The binder covered a patch of a pyridoxamine 5'-phosphate oxidase family protein from Flavobacteriaceae, made up of one side of a long helix, the strands beside it and several surrounding loops. The binder was a 64-residue miniprotein with one helix and four strands.

Target sequence: MSEKIVKEEYLKILRSNYIARLAYVANNTPYIVPITYYYNEKENIIISYSNEGHKINAMRLNNSVSIQIDEIDSLDQWKTLLLIGEFEELNGSEAKMYLHSFAKNVKMILAEKESKKPEVINSFSNKVNSGSIPIVYRIKIQDFFGRKQSK

Starting binder sequence: MIREIIDPESIDELEALVDELAKDDGVEVEVQQLYEDEDGDISVRIRYRKDGEDYEVIFRFLRR

Modelled complex:
């Protein structure tokens, strides 16, 4: 039997994840796409990015969205969280104001996913296509509904 | 111009970059993303513009 998620668990789910499913409406049709995100607890917002396209155009016309986040271990052990919110596009100066929150979220994700101290390996940048300009946006969270099942 | 930054050594280097970018009035942030790569390792991507040039830094973190 599933149970409602309490507010304290809602925060843990938001902090512990970085993949969500974003729902938006275009011409009375719902669409659902995966996004990567991070959570800013101080302002209770989701921050993400996208290229120009169908999703962004639709959300500019209708800013009502929802977001689903799941933690699924098995048929008998799972948590789901539905967020209701509003889309707002950010400029690059506004996005910069959230960088410290982003870094804090990265640290928390790394600590939670590994039982050992995380290690950084040498990496190199992939070539970046300079032909597209990303859109950074936030979702102002208005409401939430959560369910869980524990063995 | 897109620059490759190779050899980040720790999470402290991500924090140092963030500190530098956040206090630089000439910086605009275009991407700030955490994702899981095909090997299951966490990657962090920051793309920003400064003085008309584009920069991108990618940090990869091993699971141990």
């Amino acid at each position: 039997m599933s149970e409602k998620i309490v507010k304290e668990e809602y925060l843990k789910i938001l902090r512990s994840n970085y993949i969500a499913r974003l729902a938006y409406v275009a011409n009375n049709t719902p669409y659902i796409v995966p996004i990567t995100y991070y959570y800013n607890e101080k302002e209770n917002i989701i921050i993400s990015y996208s290229n120009e396209g169908h999703k962004i155009n639709a959300m500019r016309l209708n800013n009502s969205v929802s977001i689903q986040i799941d933690e699924i271990d098995s048929l008998d052990q799972w948590k789901t969280l539905l967020l209701i919110g509003e889309f707002e596009e950010l400029n690059g100066s506004e996005a910069k104001m959230y960088l410290h929150s982003f870094a804090k979220n990265v640290k928390m994700i790394l600590a939670e996913k590994e039982s050992k101290k995380p290690e950084v390996i040498n990496s190199f940048s992939n070539k970046v296509n300079s032909g597209s300009i990303p859109i950074v946006y936030r979702i102002k969270i208005q409401d939430f509904f959560g369910r869980k099942q524990s063995k | 111009m897109i620059r490759e930054i190779i050899d980040p050594e720790s999470i402290d280097e991500l924090e140092a970059l963030v500190d530098e970018l956040a206090k630089d009035d000439g910086v605009e942030v275009e991407v700030q993303q955490l994702y899981e790569d095909e090997d299951g390792d966490i990657s962090v991507r920051i793309r920003y513009r400064k003085d008309g040039e584009d920069y991108e830094v990618i940090f990869r973190f091993l699971r141990r």

All structures and outcomes here were computed, and though plausible, none has been checked by experiment. Each trial applied mutations to the baseline, meaning the best design so far, and was compared with it.

## Trial 1: V18A and Q32A

V18A with Q32A was predicted to destabilize the complex severely. In the binder's helix, Val18 had rested against target Leu99, His100 and Ala103. Gln32, on the second strand, had lain against target Tyr38, Leu99 and Phe102, hydrogen bonding to Tyr38 and the Ala95 backbone. Alanine offers little surface and no side-chain hydrogen bonds, so either loss could have mattered. The variant could not be placed reliably on the target and was dropped.

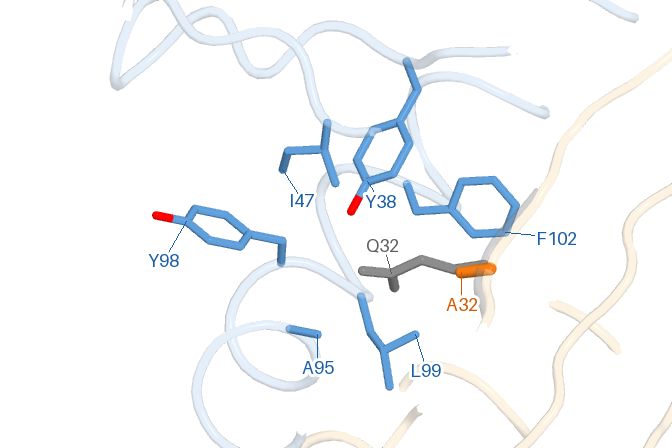
Q32A, laid onto the earlier pose near target Tyr38, Ala95, Leu99 and Phe102, with the old side chain gray, the new one orange and target residues blue. These views use one predicted model apiece and draw its polar contacts as dashes; the description keeps to bonds found in a majority of the models.

## Trial 2: V29W and Q33L

Predicted affinity was far lower with V29W and Q33L, both in the second strand. Binder Val29 had sat against target Ala95, Lys96 and Leu99, its backbone hydrogen bonded to that of Gly92. Tryptophan may have been too large there, while leucine could not replace the hydrogen bonds from binder Gln33 to target Thr36 and Tyr49. No dependable pose emerged, and the baseline stood.

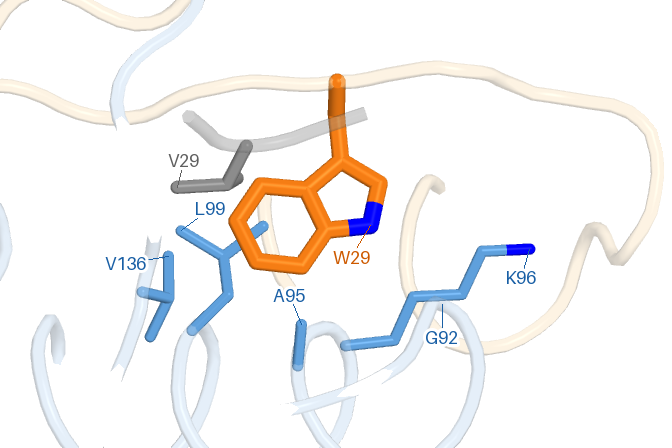
V29W near target Gly92, Ala95, Lys96 and Leu99.

## Trial 3: I2L, E4Y and I6Y

With I2L, E4Y and I6Y, the design ranked about the same. These first-strand positions had at most grazed the target, and none of the replacements made lasting contact. Binder Arg60 and Arg64 lost their links to target Ile121 and Glu119, suggesting that those links contributed little. The mutations were not kept.

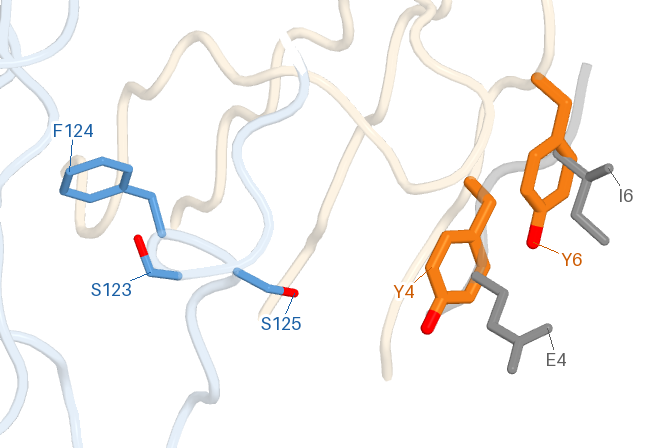
E4Y and I6Y near target Ser123, Phe124 and Ser125.

## Trial 4: E30Q and E56S

E30Q and E56S left predicted affinity essentially unchanged. On the second strand, Gln30 settled against target Pro134, which the glutamate had only brushed. On the fourth, the short Ser56 gave up the contact with target Val128. Small gains and losses may have cancelled, and the baseline remained.

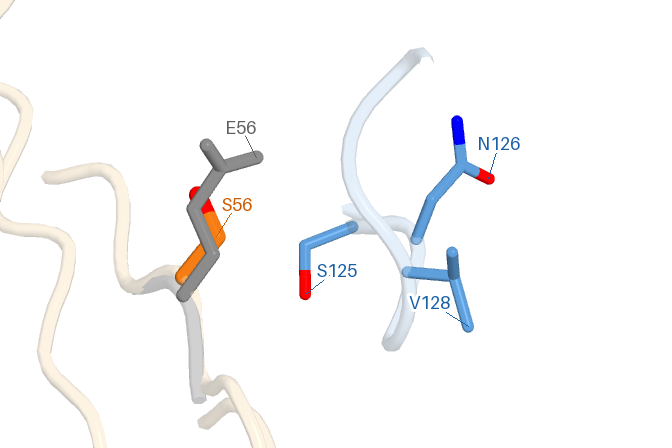
E56S near target Ser125, Asn126 and Val128.

## Trial 5: S10I and V29Q

The pair S10I and V29Q was predicted to impair binding. Ile10, in a binder loop, gained contact with target Val120. Gln29 retained the valine's helical neighbors but lost the backbone hydrogen bond to target Gly92, and binder Glu28 and Leu21 also came away from the target. A longer, polar side chain may have unsettled this end of the strand. Both mutations were discarded.

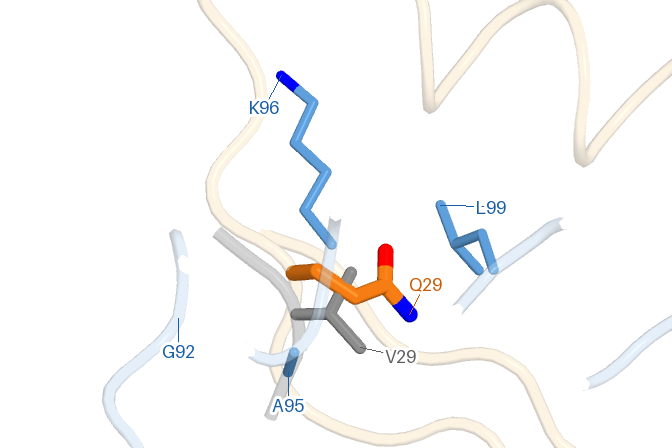
V29Q near target Gly92, Ala95, Lys96 and Leu99.

## Trial 6: I5E and P8A

I5E with P8A made no appreciable difference to predicted binding. The first strand lost its backbone hydrogen bond from Ile5 to target Ser125, the next loop lost the contact between Pro8 and target Val120, and the pose shifted. The binder's N-terminal segment again looked peripheral. Neither mutation was retained.

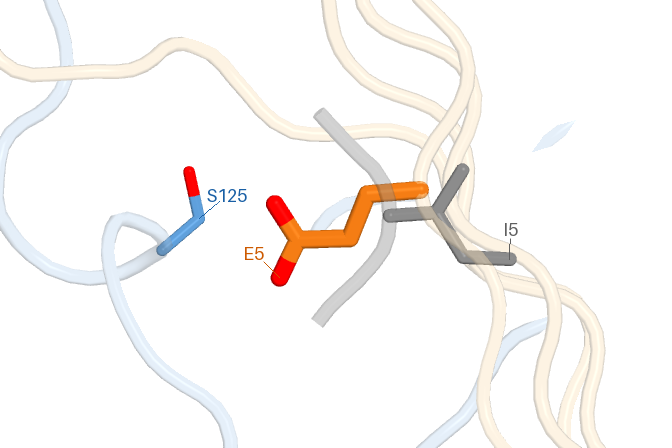
I5E near target Ser125.

## Trial 7: E36V and E38D

The design carrying E36V and E38D ranked level with the baseline and did not replace it. Glu36, late in the second strand, had hydrogen bonded to target Tyr18. Valine cannot form that bond and met target Val120 in a shifted pose. Binder Gln33 lost its hydrogen bonds, while the Leu34 backbone gained one to target Tyr49, perhaps compensating. Loop position 38 of the binder had no lasting contact either way.

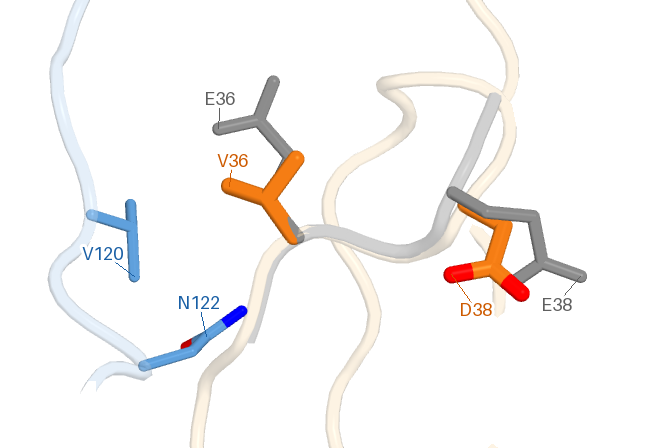
E36V and E38D near target Val120 and Asn122, with the old binder laid onto the new pose.

## Trial 8: I11E and V29Y

Combining I11E and V29Y was predicted to impair binding drastically. In the binder's helix, Ile11 had leaned on target Lys107. Glutamate might pair with lysine, but it sacrifices hydrophobic surface. Tyrosine, like tryptophan earlier, may have overfilled the space at binder position 29. The model found no credible placement, so the causes could not be separated, and both were dropped.

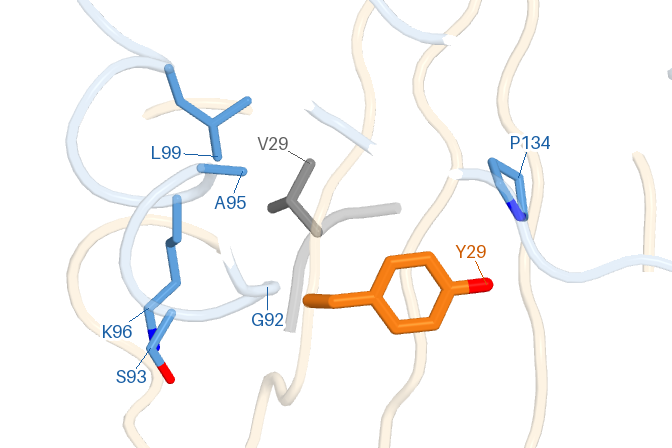
V29Y, laid onto the earlier pose near target Gly92, Ala95, Lys96 and Leu99.

## Trial 9: E4Q, E28S and E36Y

Predicted affinity held steady with E4Q, E28S and E36Y. Binder Gln4 stayed clear of the target, and Ser28 touched target Gly92 as the glutamate had. The pose moved, with Tyr36 leaving target Tyr18 for Ile121, Asn122 and Ser125. Binder Asp41 gained a salt bridge to target Lys113, but other second-strand contacts were lost. This apparently even exchange left the baseline in place.

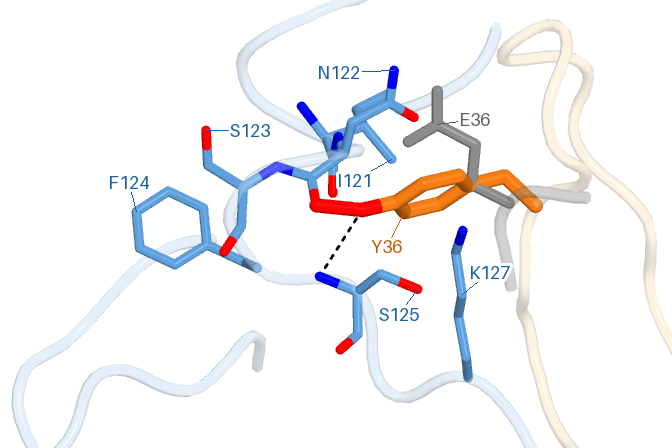
E36Y near target Ile121, Asn122 and Ser125, with the old binder laid onto the new pose.

## Trial 10: K23R and L34F

K23R and L34F were predicted to have little effect on the complex. Helix position 23 of the binder remained outside the interface. On the second strand, Phe34 met the same target residues as leucine: Tyr18, Val106 and Ile109. This hydrophobic patch seemed to accept either side chain, and neither mutation was adopted.

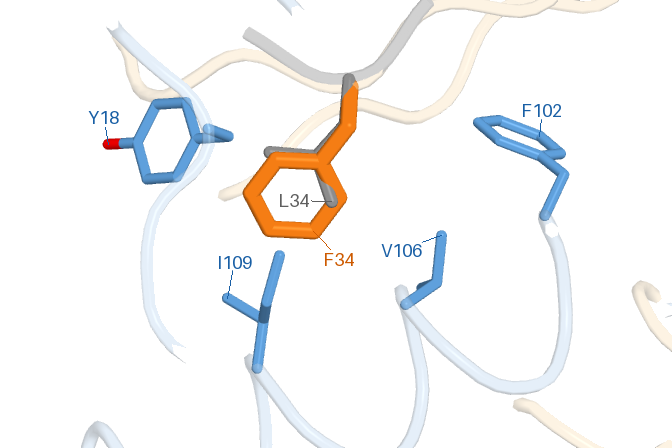
L34F near target Tyr18, Phe102, Val106 and Ile109.

## Trial 11: E30Y and E36R

Together, E30Y and E36R were predicted to stabilize the complex. Where binder Glu30 had made only glancing contact, tyrosine lay against target Ile133 and Pro134, nonpolar residues well suited to an aromatic ring. Arg36 stayed against target Tyr18 without the glutamate's hydrogen bond. The pose shifted, and binder Arg60 released target Ile121. The tyrosine's added coverage was a plausible cause, though the charge reversal could also have helped. Both entered the baseline.

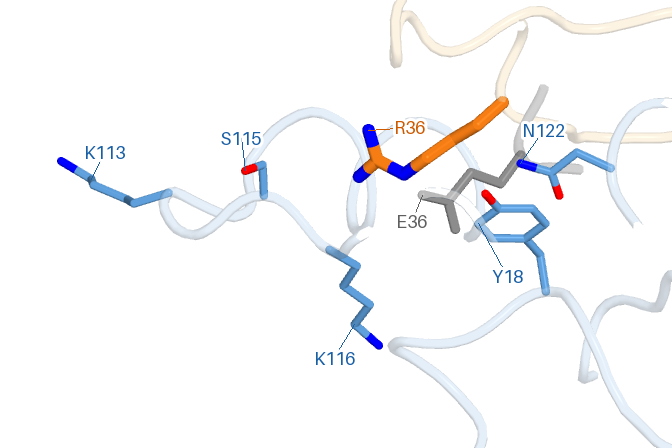
E36R near target Tyr18, Lys113, Lys116 and Asn122.

## Trial 12: V29L and I46Y

V29L with I46Y ranked worse than the new baseline. Binder Leu29 preserved the backbone bond to target Gly92 and reached Ala95. Tyr46, on the third strand, added target Leu99 to its contact with Phe102. However, binder Gln32 lost its hydrogen bond to the target Ala95 backbone, and Leu14 traded target Val106 for Ala103. The extra bulk may have crowded an already close fit. Both were set aside.

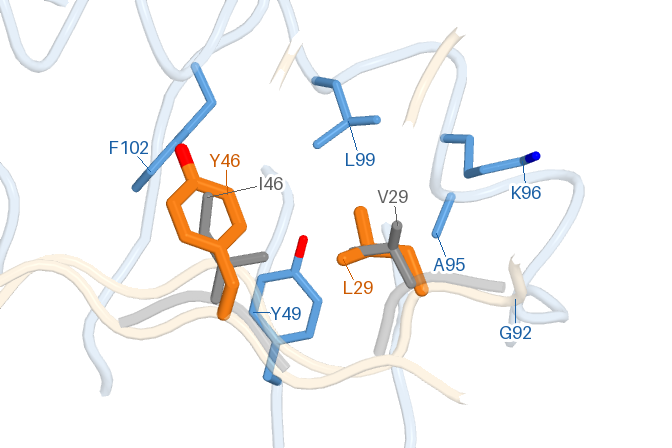
V29L and I46Y near target Gly92, Ala95, Leu99 and Phe102.

## Trial 13: D24E and D25E

D24E and D25E lowered predicted affinity and were not kept. Both lengthened acidic side chains in the loop after the binder's helix. Position 24 kept its backbone hydrogen bond to target Lys96, and position 25 still just skimmed that lysine, so the contacts did not explain the result. Aspartate often suits tight turns, and the cost may have lain in the binder's own shape.

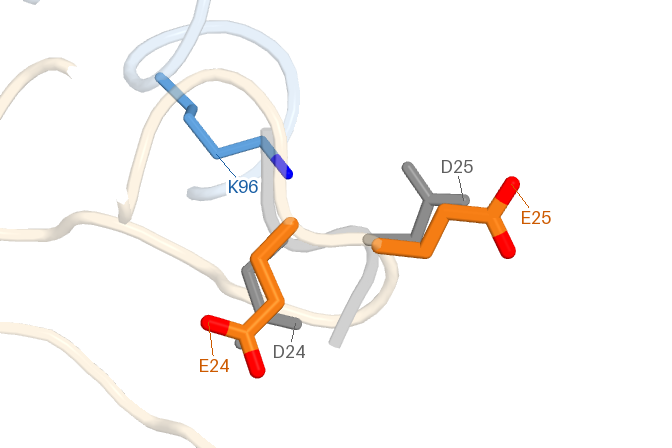
D24E and D25E near target Lys96.

## Trial 14: Y35F, I42L and R47V

The trio Y35F, I42L and R47V was predicted to improve binding. Binder Phe35, like the tyrosine, had only marginal contact. On the third strand, Leu42 kept target Leu110 and also reached Tyr18, while Val47 met target Ile133 where arginine had met Val128. Better matching of nonpolar surfaces may have been responsible, although no mutation was tested alone. All three were carried forward.

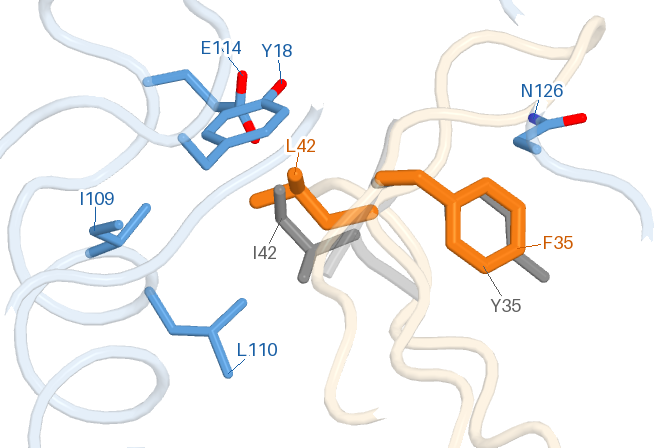
I42L and Y35F near target Tyr18, Leu110 and Asn126.

## Trial 15: L14M and V18A

L14M and V18A, both in the binder's helix, were predicted to destabilize the complex. Met14 added target Ala103 to its contact with Val106, but Ala18 lost the valine's close fit against target Leu99, His100 and Ala103. Together with trial 1, this suggested that alanine left a gap between the helices. The baseline was retained.

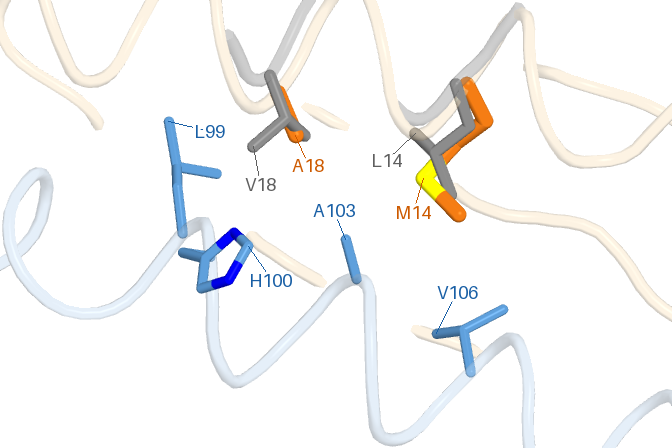
V18A and L14M near target Leu99, His100, Ala103 and Val106.

## Trial 16: A22V and V44A

Predicted affinity was higher with A22V and V44A. In the binder's helix, Val22 reached target Leu99 and His100, which alanine had hardly met. On the third strand, the smaller Ala44 still touched target Phe102 and Val106, and binder Ile11 and Phe61 now reached Val106 too. Filling one space while freeing another may have let the surfaces settle together. The pair joined the baseline.

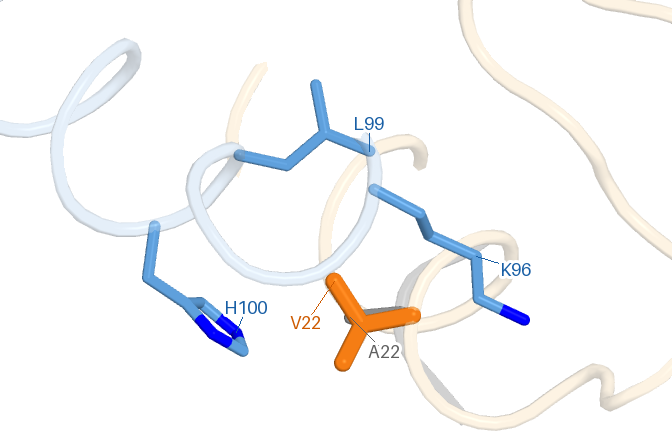
A22V near target Lys96, Leu99 and His100.

## Trial 17: E15G and R45K

E15G and R45K produced a design that ranked worse. Glycine removed the salt bridge from the binder's helix to target Lys107, and it also tends to weaken helices. On the third strand, lysine kept the charge of Arg45 but lost its hydrogen bonds to target Asn126 and the Ser125 backbone, probably because it lacks arginine's reach and branched head. The pose shifted, and both mutations were dropped.

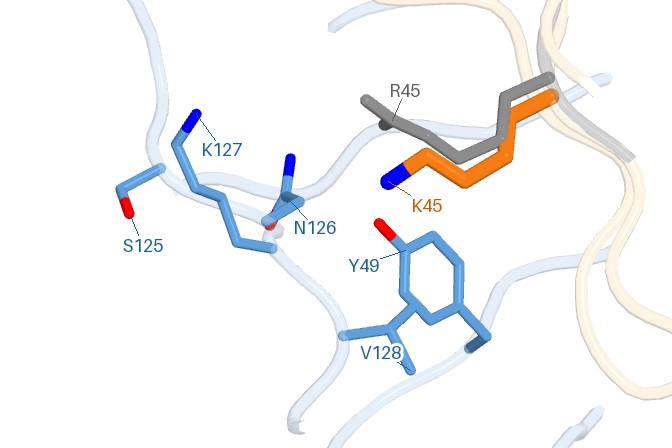
R45K near target Tyr49, Ser125 and Asn126.

## Trial 18: V18I, E28Q and D37K

V18I, E28Q and D37K were predicted to impair binding. Binder Ile18 added target Ala103 to its contacts with Leu99 and His100. On the second strand, Gln28 still touched target Gly92, and Lys37 brushed Val120. The contacts offered no clear explanation, though crowding at position 18 or the lost negative charges were possibilities. None was kept.

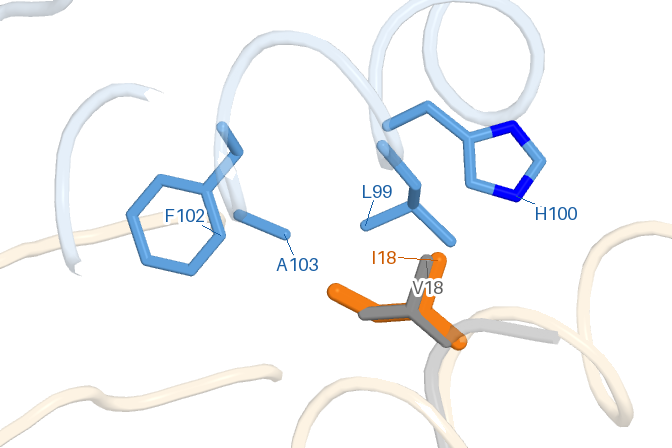
V18I near target Leu99, His100, Phe102 and Ala103.

## The resulting design

The best design came from trial 16 and carried A22V, E30Y, Y35F, E36R, I42L, V44A and R47V. It ranked far better than the start, with a confidently predicted interface. In this model, binder Arg36 also formed a hydrogen bond to target Tyr18 and a salt bridge with Glu114.

Final binder sequence: MIREIIDPESIDELEALVDELVKDDGVEVYVQQLFRDEDGDLSARIVYRKDGEDYEVIFRFLRR

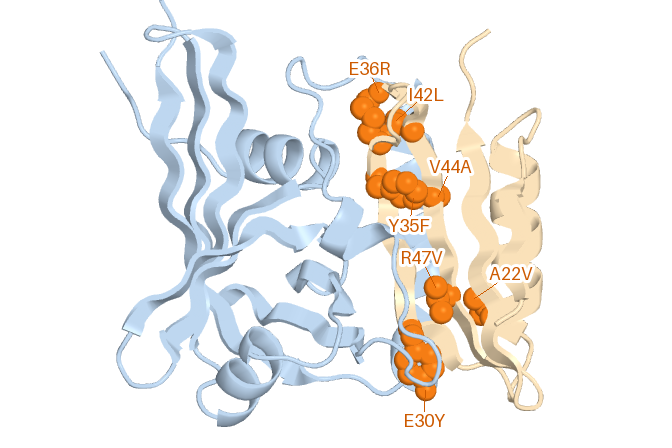
The whole final complex, with the target pale blue, the binder pale orange and the side chains that differ from the start as orange spheres.

## What the target wants

The predictions favored close nonpolar coverage of the target helix from Leu99 to Leu110, supplied by binder Ile11, Leu14, Val18, Leu21, Val22, Leu34, Leu42, Ala44, Ile46 and Phe61. At the edge, Tyr30 and Val47 covered target Ile133. Since mutations came in groups, each individual preference remains an inference.

The favored polar contacts joined binder Gln32 to target Tyr38 and Ala95, Gln33 to Thr36 and Tyr49, Glu15 to Lys107, and Arg45 to Ser125 and Asn126. The binder's N-terminal segment and position 36 were more tolerant of change.

The predictions argued against replacing binder Val29, whose backbone paired with target Gly92: every variant with a larger residue there ranked worse. They also disfavored designs that shrank or enlarged Val18, lengthened the aspartates at 24 and 25, or substituted those polar anchors. Extra contacts alone did not ensure higher predicted affinity, and side chains sized to the available space appeared to matter more.